# Designing a minibinder against Nup50

The binder covers a patch of β-strands and adjoining loops on the nuclear pore complex protein Nup50. This surface mixes greasy side chains with charged ones and with backbone groups available for hydrogen bonding.

Target sequence: MLFHNVRPSLPCHPVDENGEESDEPPKVEVQEIKETDAFYSKKCKLFYKKETEFKEKGVGTLHLKTTADGKTQLLVRADTNLGNILLNILVQASTPCSRMGKNNVMVICVPNPVVDLNNPTNPVAMLIRVKTAEDADELHNILEKKKA

Starting binder, a helical protein of 88 residues: SSLEEALEDLEKFLSELAVVFGSEEFKRESKAMAESLKSGQYEEMKEKLREMMKRFFGKDSEVFREIKEDAMRRVEKVIELKRAEQQQ

Folding the sequences together gives this model.
């Protein structure tokens, strides 16, 4: 409360860096959309389970962010020019996360965007494949820590 | 102990796999596997898991083969650690 920005002359913005940052990077010139407020990012391939198979949803970059109310957001954006959202969920204490296979982390959630319009509230097994087993271990450990 | 850790890891994996398949039959069989784990019937659980995966992984895809292999490795690790513990 002592650091209200509305109060005058409080230098609660050490935002001289914001002005320079705001002026510099035109997003149109980079190869991919970046999530600058993410505390973790990793290239991945995303799958979802439909009936008896895992279907590929796309190749992209997984980002973990802390929301304003202290929750952990898991966001996957496609590696395309449009940067379409492939998955956008909150990681909850009840969210099942496990290592499956060599390079995969499984997360069971109600997906956003919806993958099955006829069953939009059903949990879906989402499989996140990364490049190495070490990367999968790292991601899994972070998710388990954030669930606690 | 490393055996206790492997058992906890296997139990968690089986419960998560039960959710992945989302079938009442798989749920019931997963409970039976969990009871076999508690009673120490690891070889019976290995064979039951192999049978269930043959039935529930209808399409032989790369992802499902990876998950099957992972499940079998976890059971085999528990059995190896159990046998090593019994030899000491």

From the binder's first helix, F13 rests on target M100, E16 on S98, V19 on I108, and V20 on K49, M106 and A125. From its fourth helix, V63 and F64 meet the region around target F54, while E66, D70 and R74 make polar contacts nearby.

All structures are computed, and each change in binding reflects how a model judges the predicted interface, with nothing measured. Each mutant is made from, and compared with, the best design so far, called the parent.

## 1. E16→Q and L17→M

This pair of mutations in the first helix is disfavored by the calculation. Q16 keeps the glutamate's hydrogen bond to target S98, and its packing shifts from S98 to P96. M17 lies against target M106, whereas the leucine only grazed M100, and binder V63 picks up target L127. These added contacts do not explain the decline, and the starting design remains the parent.

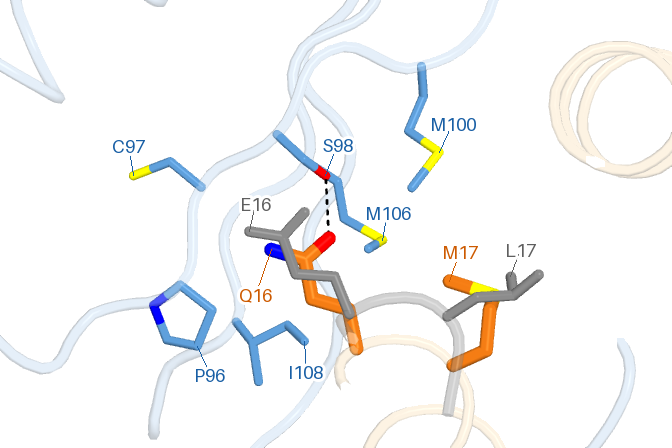
E16→Q and L17→M by target P96, C97, S98, M100, M106 and I108, with old side chains in gray, new ones in orange and target residues in blue. Only one of the repeated predictions is pictured each time, with dashes for its possible hydrogen bonds; the text counts only contacts that most of the models share.

## 2. E66→N and I67→V

With these mutations in the fourth helix, predicted affinity is far lower. The model cannot place the mutant reliably, so only the old contacts can guide us. E66 forms a salt bridge with target R129 and a hydrogen bond with N104, and I67 leans on M100. Asparagine removes the charge and valine shortens the hydrophobic reach, either of which could matter. Both are dropped.

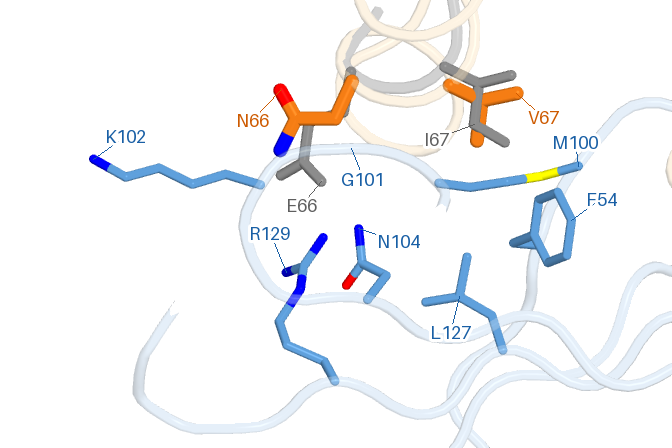
E66→N and I67→V laid onto the parent's pose, near target F54, M100, N104 and R129.

## 3. E16→F

The modelled interaction gets much stronger when E16 alone becomes phenylalanine. The glutamate hydrogen-bonds to and lies against target S98. The ring gives up that bond but spreads across P96, C97, S98, M100, M106 and I108. This patch is largely nonpolar, so covering it with a flat hydrophobic group is probably worth more than one polar contact. The mutant becomes the parent.

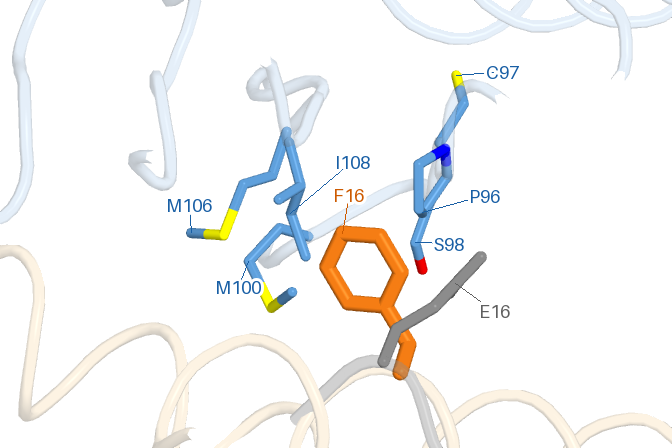
E16→F with target P96, C97, S98, M100, M106 and I108.

## 4. S61→N and A71→K

The calculation strongly disfavors this mutant. Position 61, in a binder loop, has no lasting target contact with either residue, and K71 only brushes target R99 and M100, which the alanine did not reach. Elsewhere the packing rearranges: binder V19 trades I108 for P96, V20 loses K49, V63 loses F54, and F56 gains K49 and M106. A lysine near target R99 may be repelled, but the two mutations cannot be separated, and neither is kept.

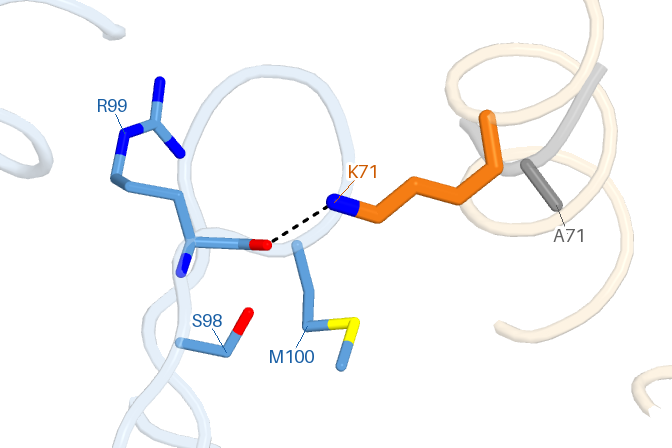
A71→K beside target S98, R99 and M100.

## 5. F16→E and F56→Y

Restoring glutamate at 16 while placing tyrosine at 56 makes predicted affinity much lower. E16 returns to its hydrogen bond and packing with target S98, abandoning the rest of the patch. Y56, in the third helix, just skims T52 where F56 had no steady contact, and binder L17 settles on M100. Given mutant 3, losing the ring is probably enough to explain the result. The parent stands.

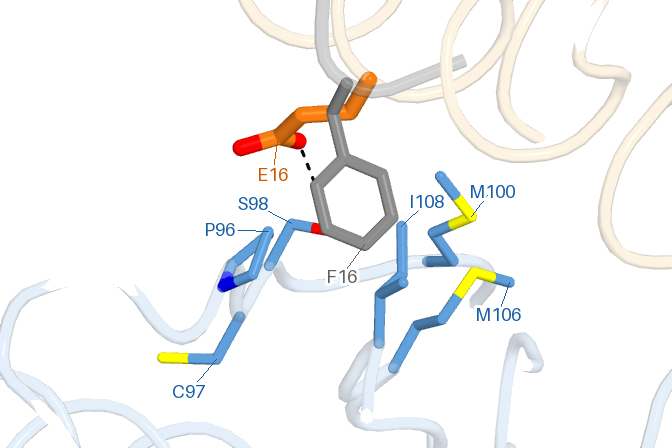
F16→E with target P96, C97, S98, M100, M106 and I108.

## 6. F13→Y

Adding a hydroxyl to this first-helix ring weakens the modelled interaction. Tyrosine rests on target M100 just as phenylalanine does, while binder D70 shifts its packing from G101 to M100. The hydroxyl finds no hydrogen-bond partner on the target, so it may bring a polar group to the interface with nothing in return. F13 stays.

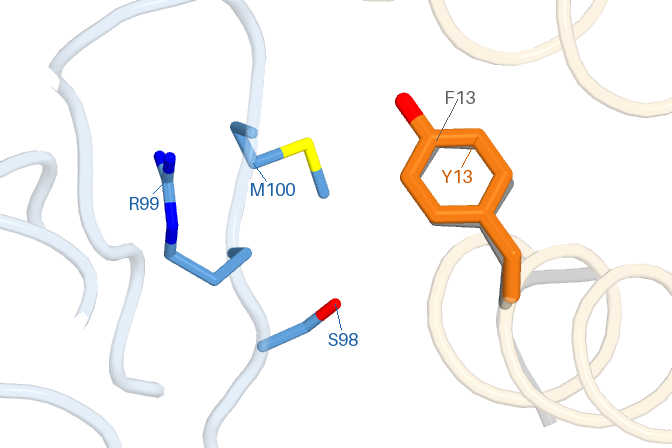
F13→Y next to target S98, R99 and M100.

## 7. F16→Y and R74→L

Predicted affinity is far lower for this combination. Y16 still covers target P96, C97, S98 and M106 but lets go of M100 and I108, although binder L17 now meets M100. In the fourth helix, leucine cannot replace the hydrogen bond from R74 to the backbone of target R99, and it makes no steady contact. Either loss could contribute, and both mutations are discarded.

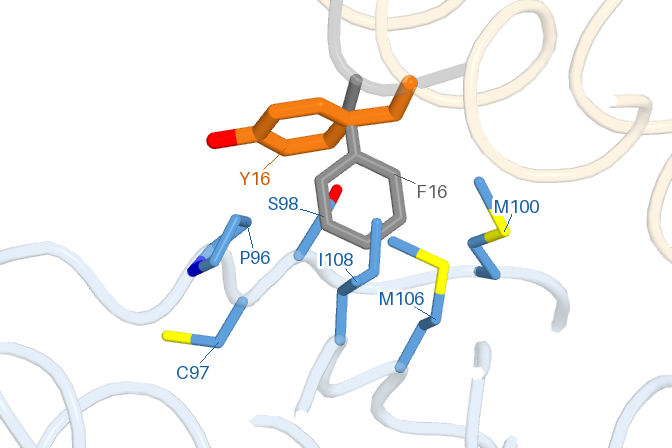
F16→Y with target P96, C97, S98, M100, M106 and I108.

## 8. G58→S

The calculation is essentially indifferent to serine at this loop position. Like the glycine, it makes only glancing contact with target T52, and its hydroxyl forms no bond to the target in this mutant. The parent is unchanged.

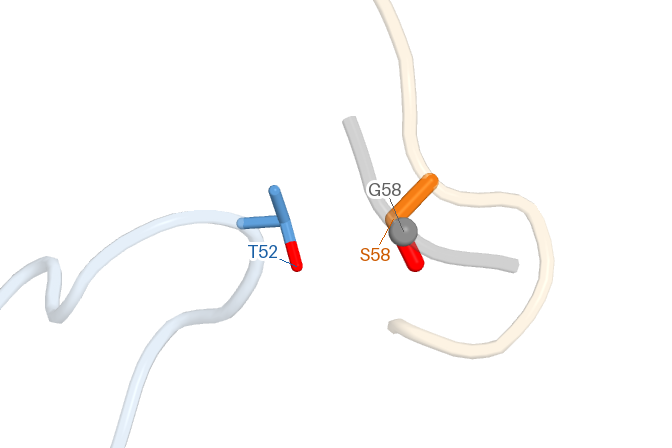
G58→S near target T52.

## 9. E62→H

Histidine at 62, in the fourth helix, leaves predicted affinity about the same. Both side chains sit at the very edge of contact with target R129. The glutamate has no steady salt bridge in this parent, which may be why its charge is dispensable. The mutation is not adopted.

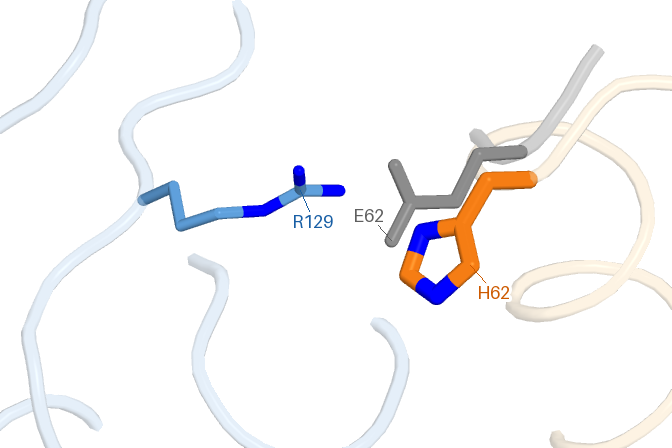
E62→H near target R129.

## 10. V63→I

The modelled interaction hardly changes with this extra carbon. In the current parent V63 lies against target F54, and isoleucine extends to F47 and L127 as well. That hydrophobic cluster evidently has room for either residue, but touching more of it brings no predicted benefit. V63 is retained.

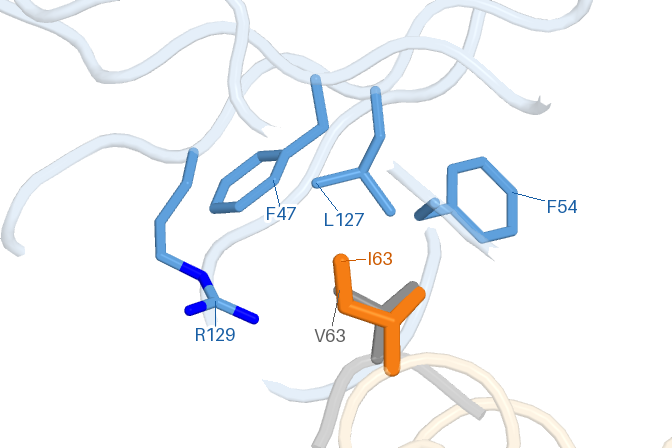
V63→I among target F47, F54, L127 and R129.

## 11. F16→Y and D70→M

This mutant is heavily disfavored by the calculation. No trustworthy bound arrangement emerges, so its contacts are unknown. It alters the ring that covers the nonpolar patch and removes the carboxylate of D70, which hydrogen-bonds to the backbone of target G101. Tyrosine at 16 also fared badly in mutant 7, which makes it a suspect, though it is never tested alone. Neither mutation is kept.

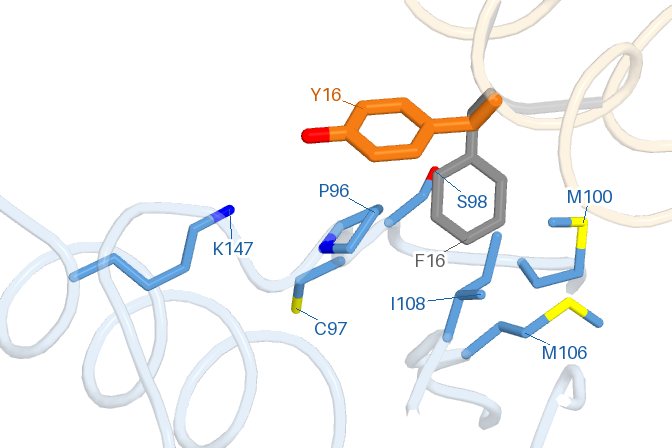
F16→Y laid onto the parent's pose, with target P96, C97, S98, M100, M106, I108 and K147.

## 12. F16→W and D70→P

Here the modelled interaction is far weaker. Again the binder cannot be positioned with confidence. Tryptophan may be too bulky for the space F16 occupies, while proline removes the side chain that bonds to target G101 and tends to distort a helix. With proline present, we learn little about tryptophan itself. The parent stays.

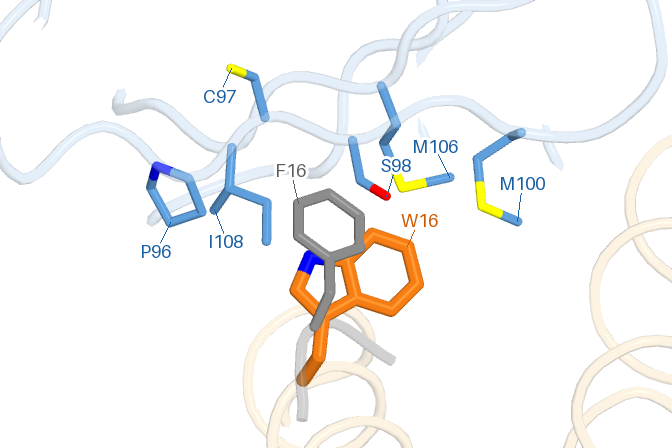
F16→W with target P96, C97, S98, M100, M106 and I108.

## 13. F16→L

Leucine alone at 16 gives much lower predicted affinity. It holds target C97, S98 and M106 but falls short of P96, M100 and I108. Binder V20 gains a backbone hydrogen bond with K49 and D70 meets M100, without making up the difference. This single mutation suggests that being hydrophobic is not enough, and that the breadth of the ring matters. F16 is kept.

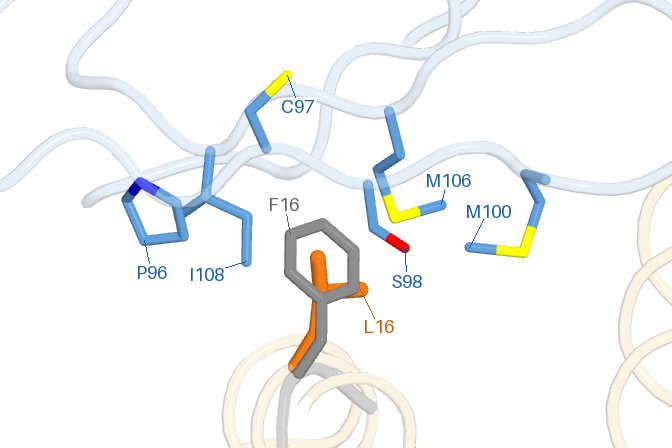
F16→L with target P96, C97, S98, M100, M106 and I108.

## 14. E62→D

Shortening this acid makes no real difference to the calculation. Aspartate loses even the faint contact that glutamate has with target R129. Together with mutant 9, this suggests that position 62 contributes little in this parent, which keeps its glutamate.

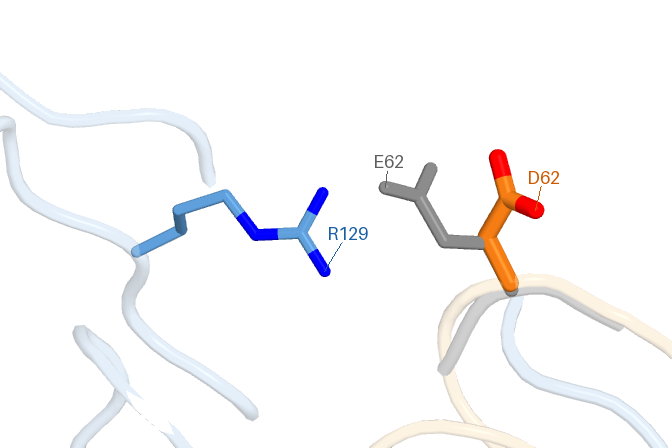
E62→D near target R129.

## 15. D70→E

Predicted affinity holds steady when the acid at 70 is lengthened. Glutamate preserves the hydrogen bond to the backbone of target G101, while its packing moves from G101 to M100. Binder K59 also forms a salt bridge with target E53. Either carboxylate seems able to reach the same backbone group, and D70 stays.

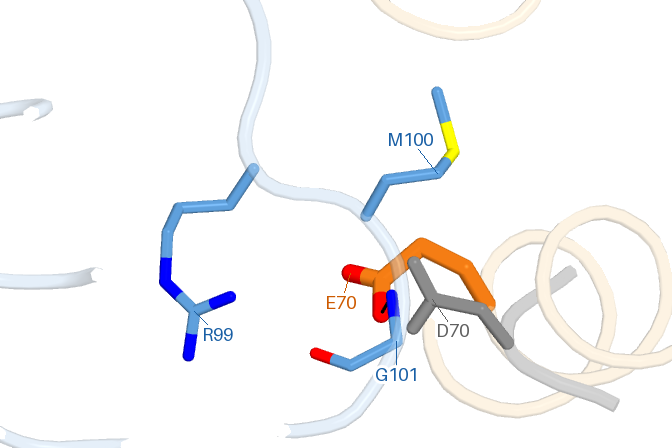
D70→E beside target R99, M100 and G101.

## 16. E62→Q and D70→E

Together these mutations leave the modelled interaction much as it was. Q62 drifts out of the marginal contact with target R129, and E70 again bonds to the G101 backbone and rests on M100. This agrees with the single mutants at both positions, and neither mutation is carried forward.

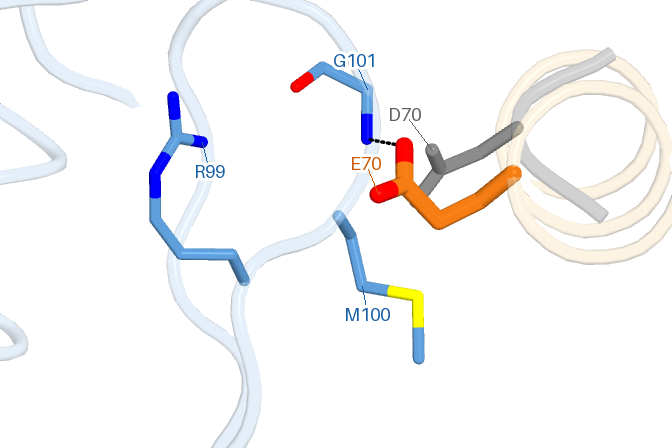
D70→E with target R99, M100 and G101.

## 17. L17→I

The calculation disfavors this swap between isomers. Both side chains only graze target M100, and the differences appear in the binder's fourth helix: E66 loses its salt bridge to R129, I67 leaves F54, and D70 stops packing against G101. Isoleucine branches closer to the backbone, which may disturb how the helices sit together. L17 remains.

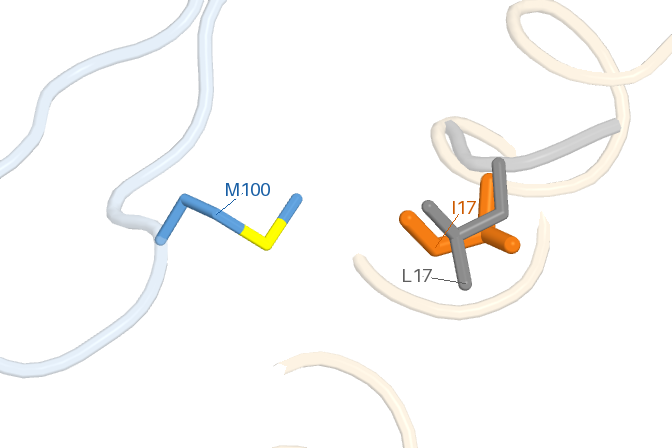
L17→I near target M100.

## 18. G58→S and E66→D

With this pair, predicted affinity is higher. S58 now hydrogen-bonds to target T52, which the glycine only brushed. D66 gives up the glutamate's salt bridge to R129, keeps the hydrogen bond to N104, and adds packing on G101 and a hydrogen bond to the K102 backbone. Binder L17 also closes onto M100.

The shorter acid seems well matched to this target loop. Since G58→S alone was neutral, the gain probably needs D66, but it may depend on both. The double mutant becomes the parent.

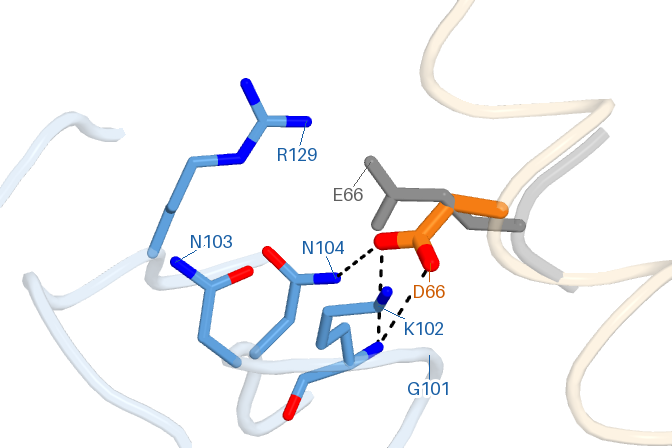
E66→D with target G101, K102, N103, N104 and R129.

## 19. F13→W and F64→Q

The calculation favors this mutant. W13 keeps the contact with target M100 and adds a hydrogen bond to the backbone of R99, presumably through its ring NH. Unlike the tyrosine of mutant 6, it finds a partner for its polar group. F64 has no steady target contact in the current parent, whereas Q64 bonds to the T52 backbone and lies against F54. Either mutation or both could supply the gain, and both are kept.

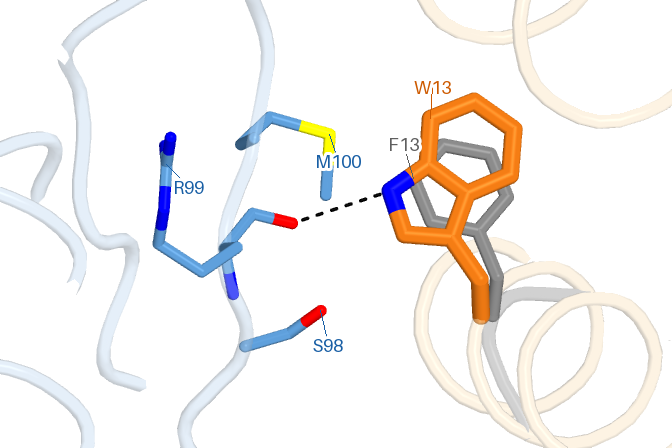
F13→W beside target S98, R99 and M100.

## The resulting design

Mutant 19 is the best design overall. It carries F13→W, E16→F, G58→S, F64→Q and E66→D, its interface is modelled with confidence, and its predicted affinity is far higher than that of the starting binder.

Final sequence: SSLEEALEDLEKWLSFLAVVFGSEEFKRESKAMAESLKSGQYEEMKEKLREMMKRFFSKDSEVQRDIKEDAMRRVEKVIELKRAEQQQ

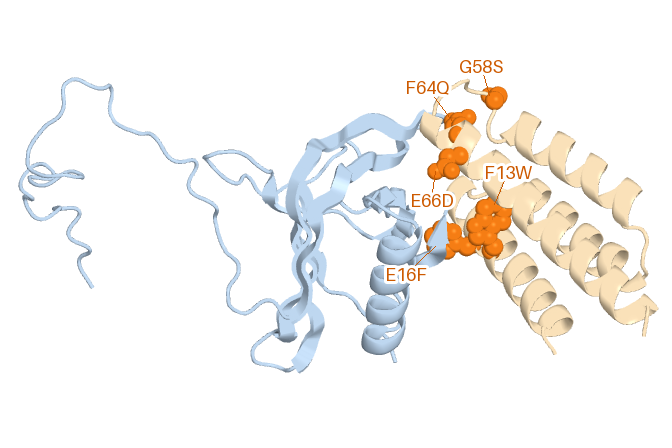
The whole final complex, with the target in pale blue, the binder in pale orange and side chains that differ from the start as orange spheres.

## What this target asks of a binder

Above all, the predictions favor phenylalanine at binder position 16, spanning the target patch from P96 to M100, M106 and I108. Hydrophobic residues support it: W13, L17 and I67 on target M100, V19 and V20 on I108, and valine or isoleucine at 63 on F47 and F54.

Around this core, the calculation favors side chains that can hydrogen-bond to the target's backbone. Tryptophan at 13 reaches R99, glutamine at 64 reaches T52, aspartate at 66 reaches K102, and either acid at 70 reaches G101. The evidence for the first three comes from double mutants. Position 62 tolerates varied polar residues, although that was tested before the final design, in which E62 forms a salt bridge with target R129.

The predictions argue against glutamate or leucine at 16, tyrosine at 13 and isoleucine at 17. Tyrosine or tryptophan at 16, asparagine at 66, valine at 67, methionine or proline at 70, lysine at 71 and leucine at 74 also call for caution, though each was disfavored only alongside another mutation.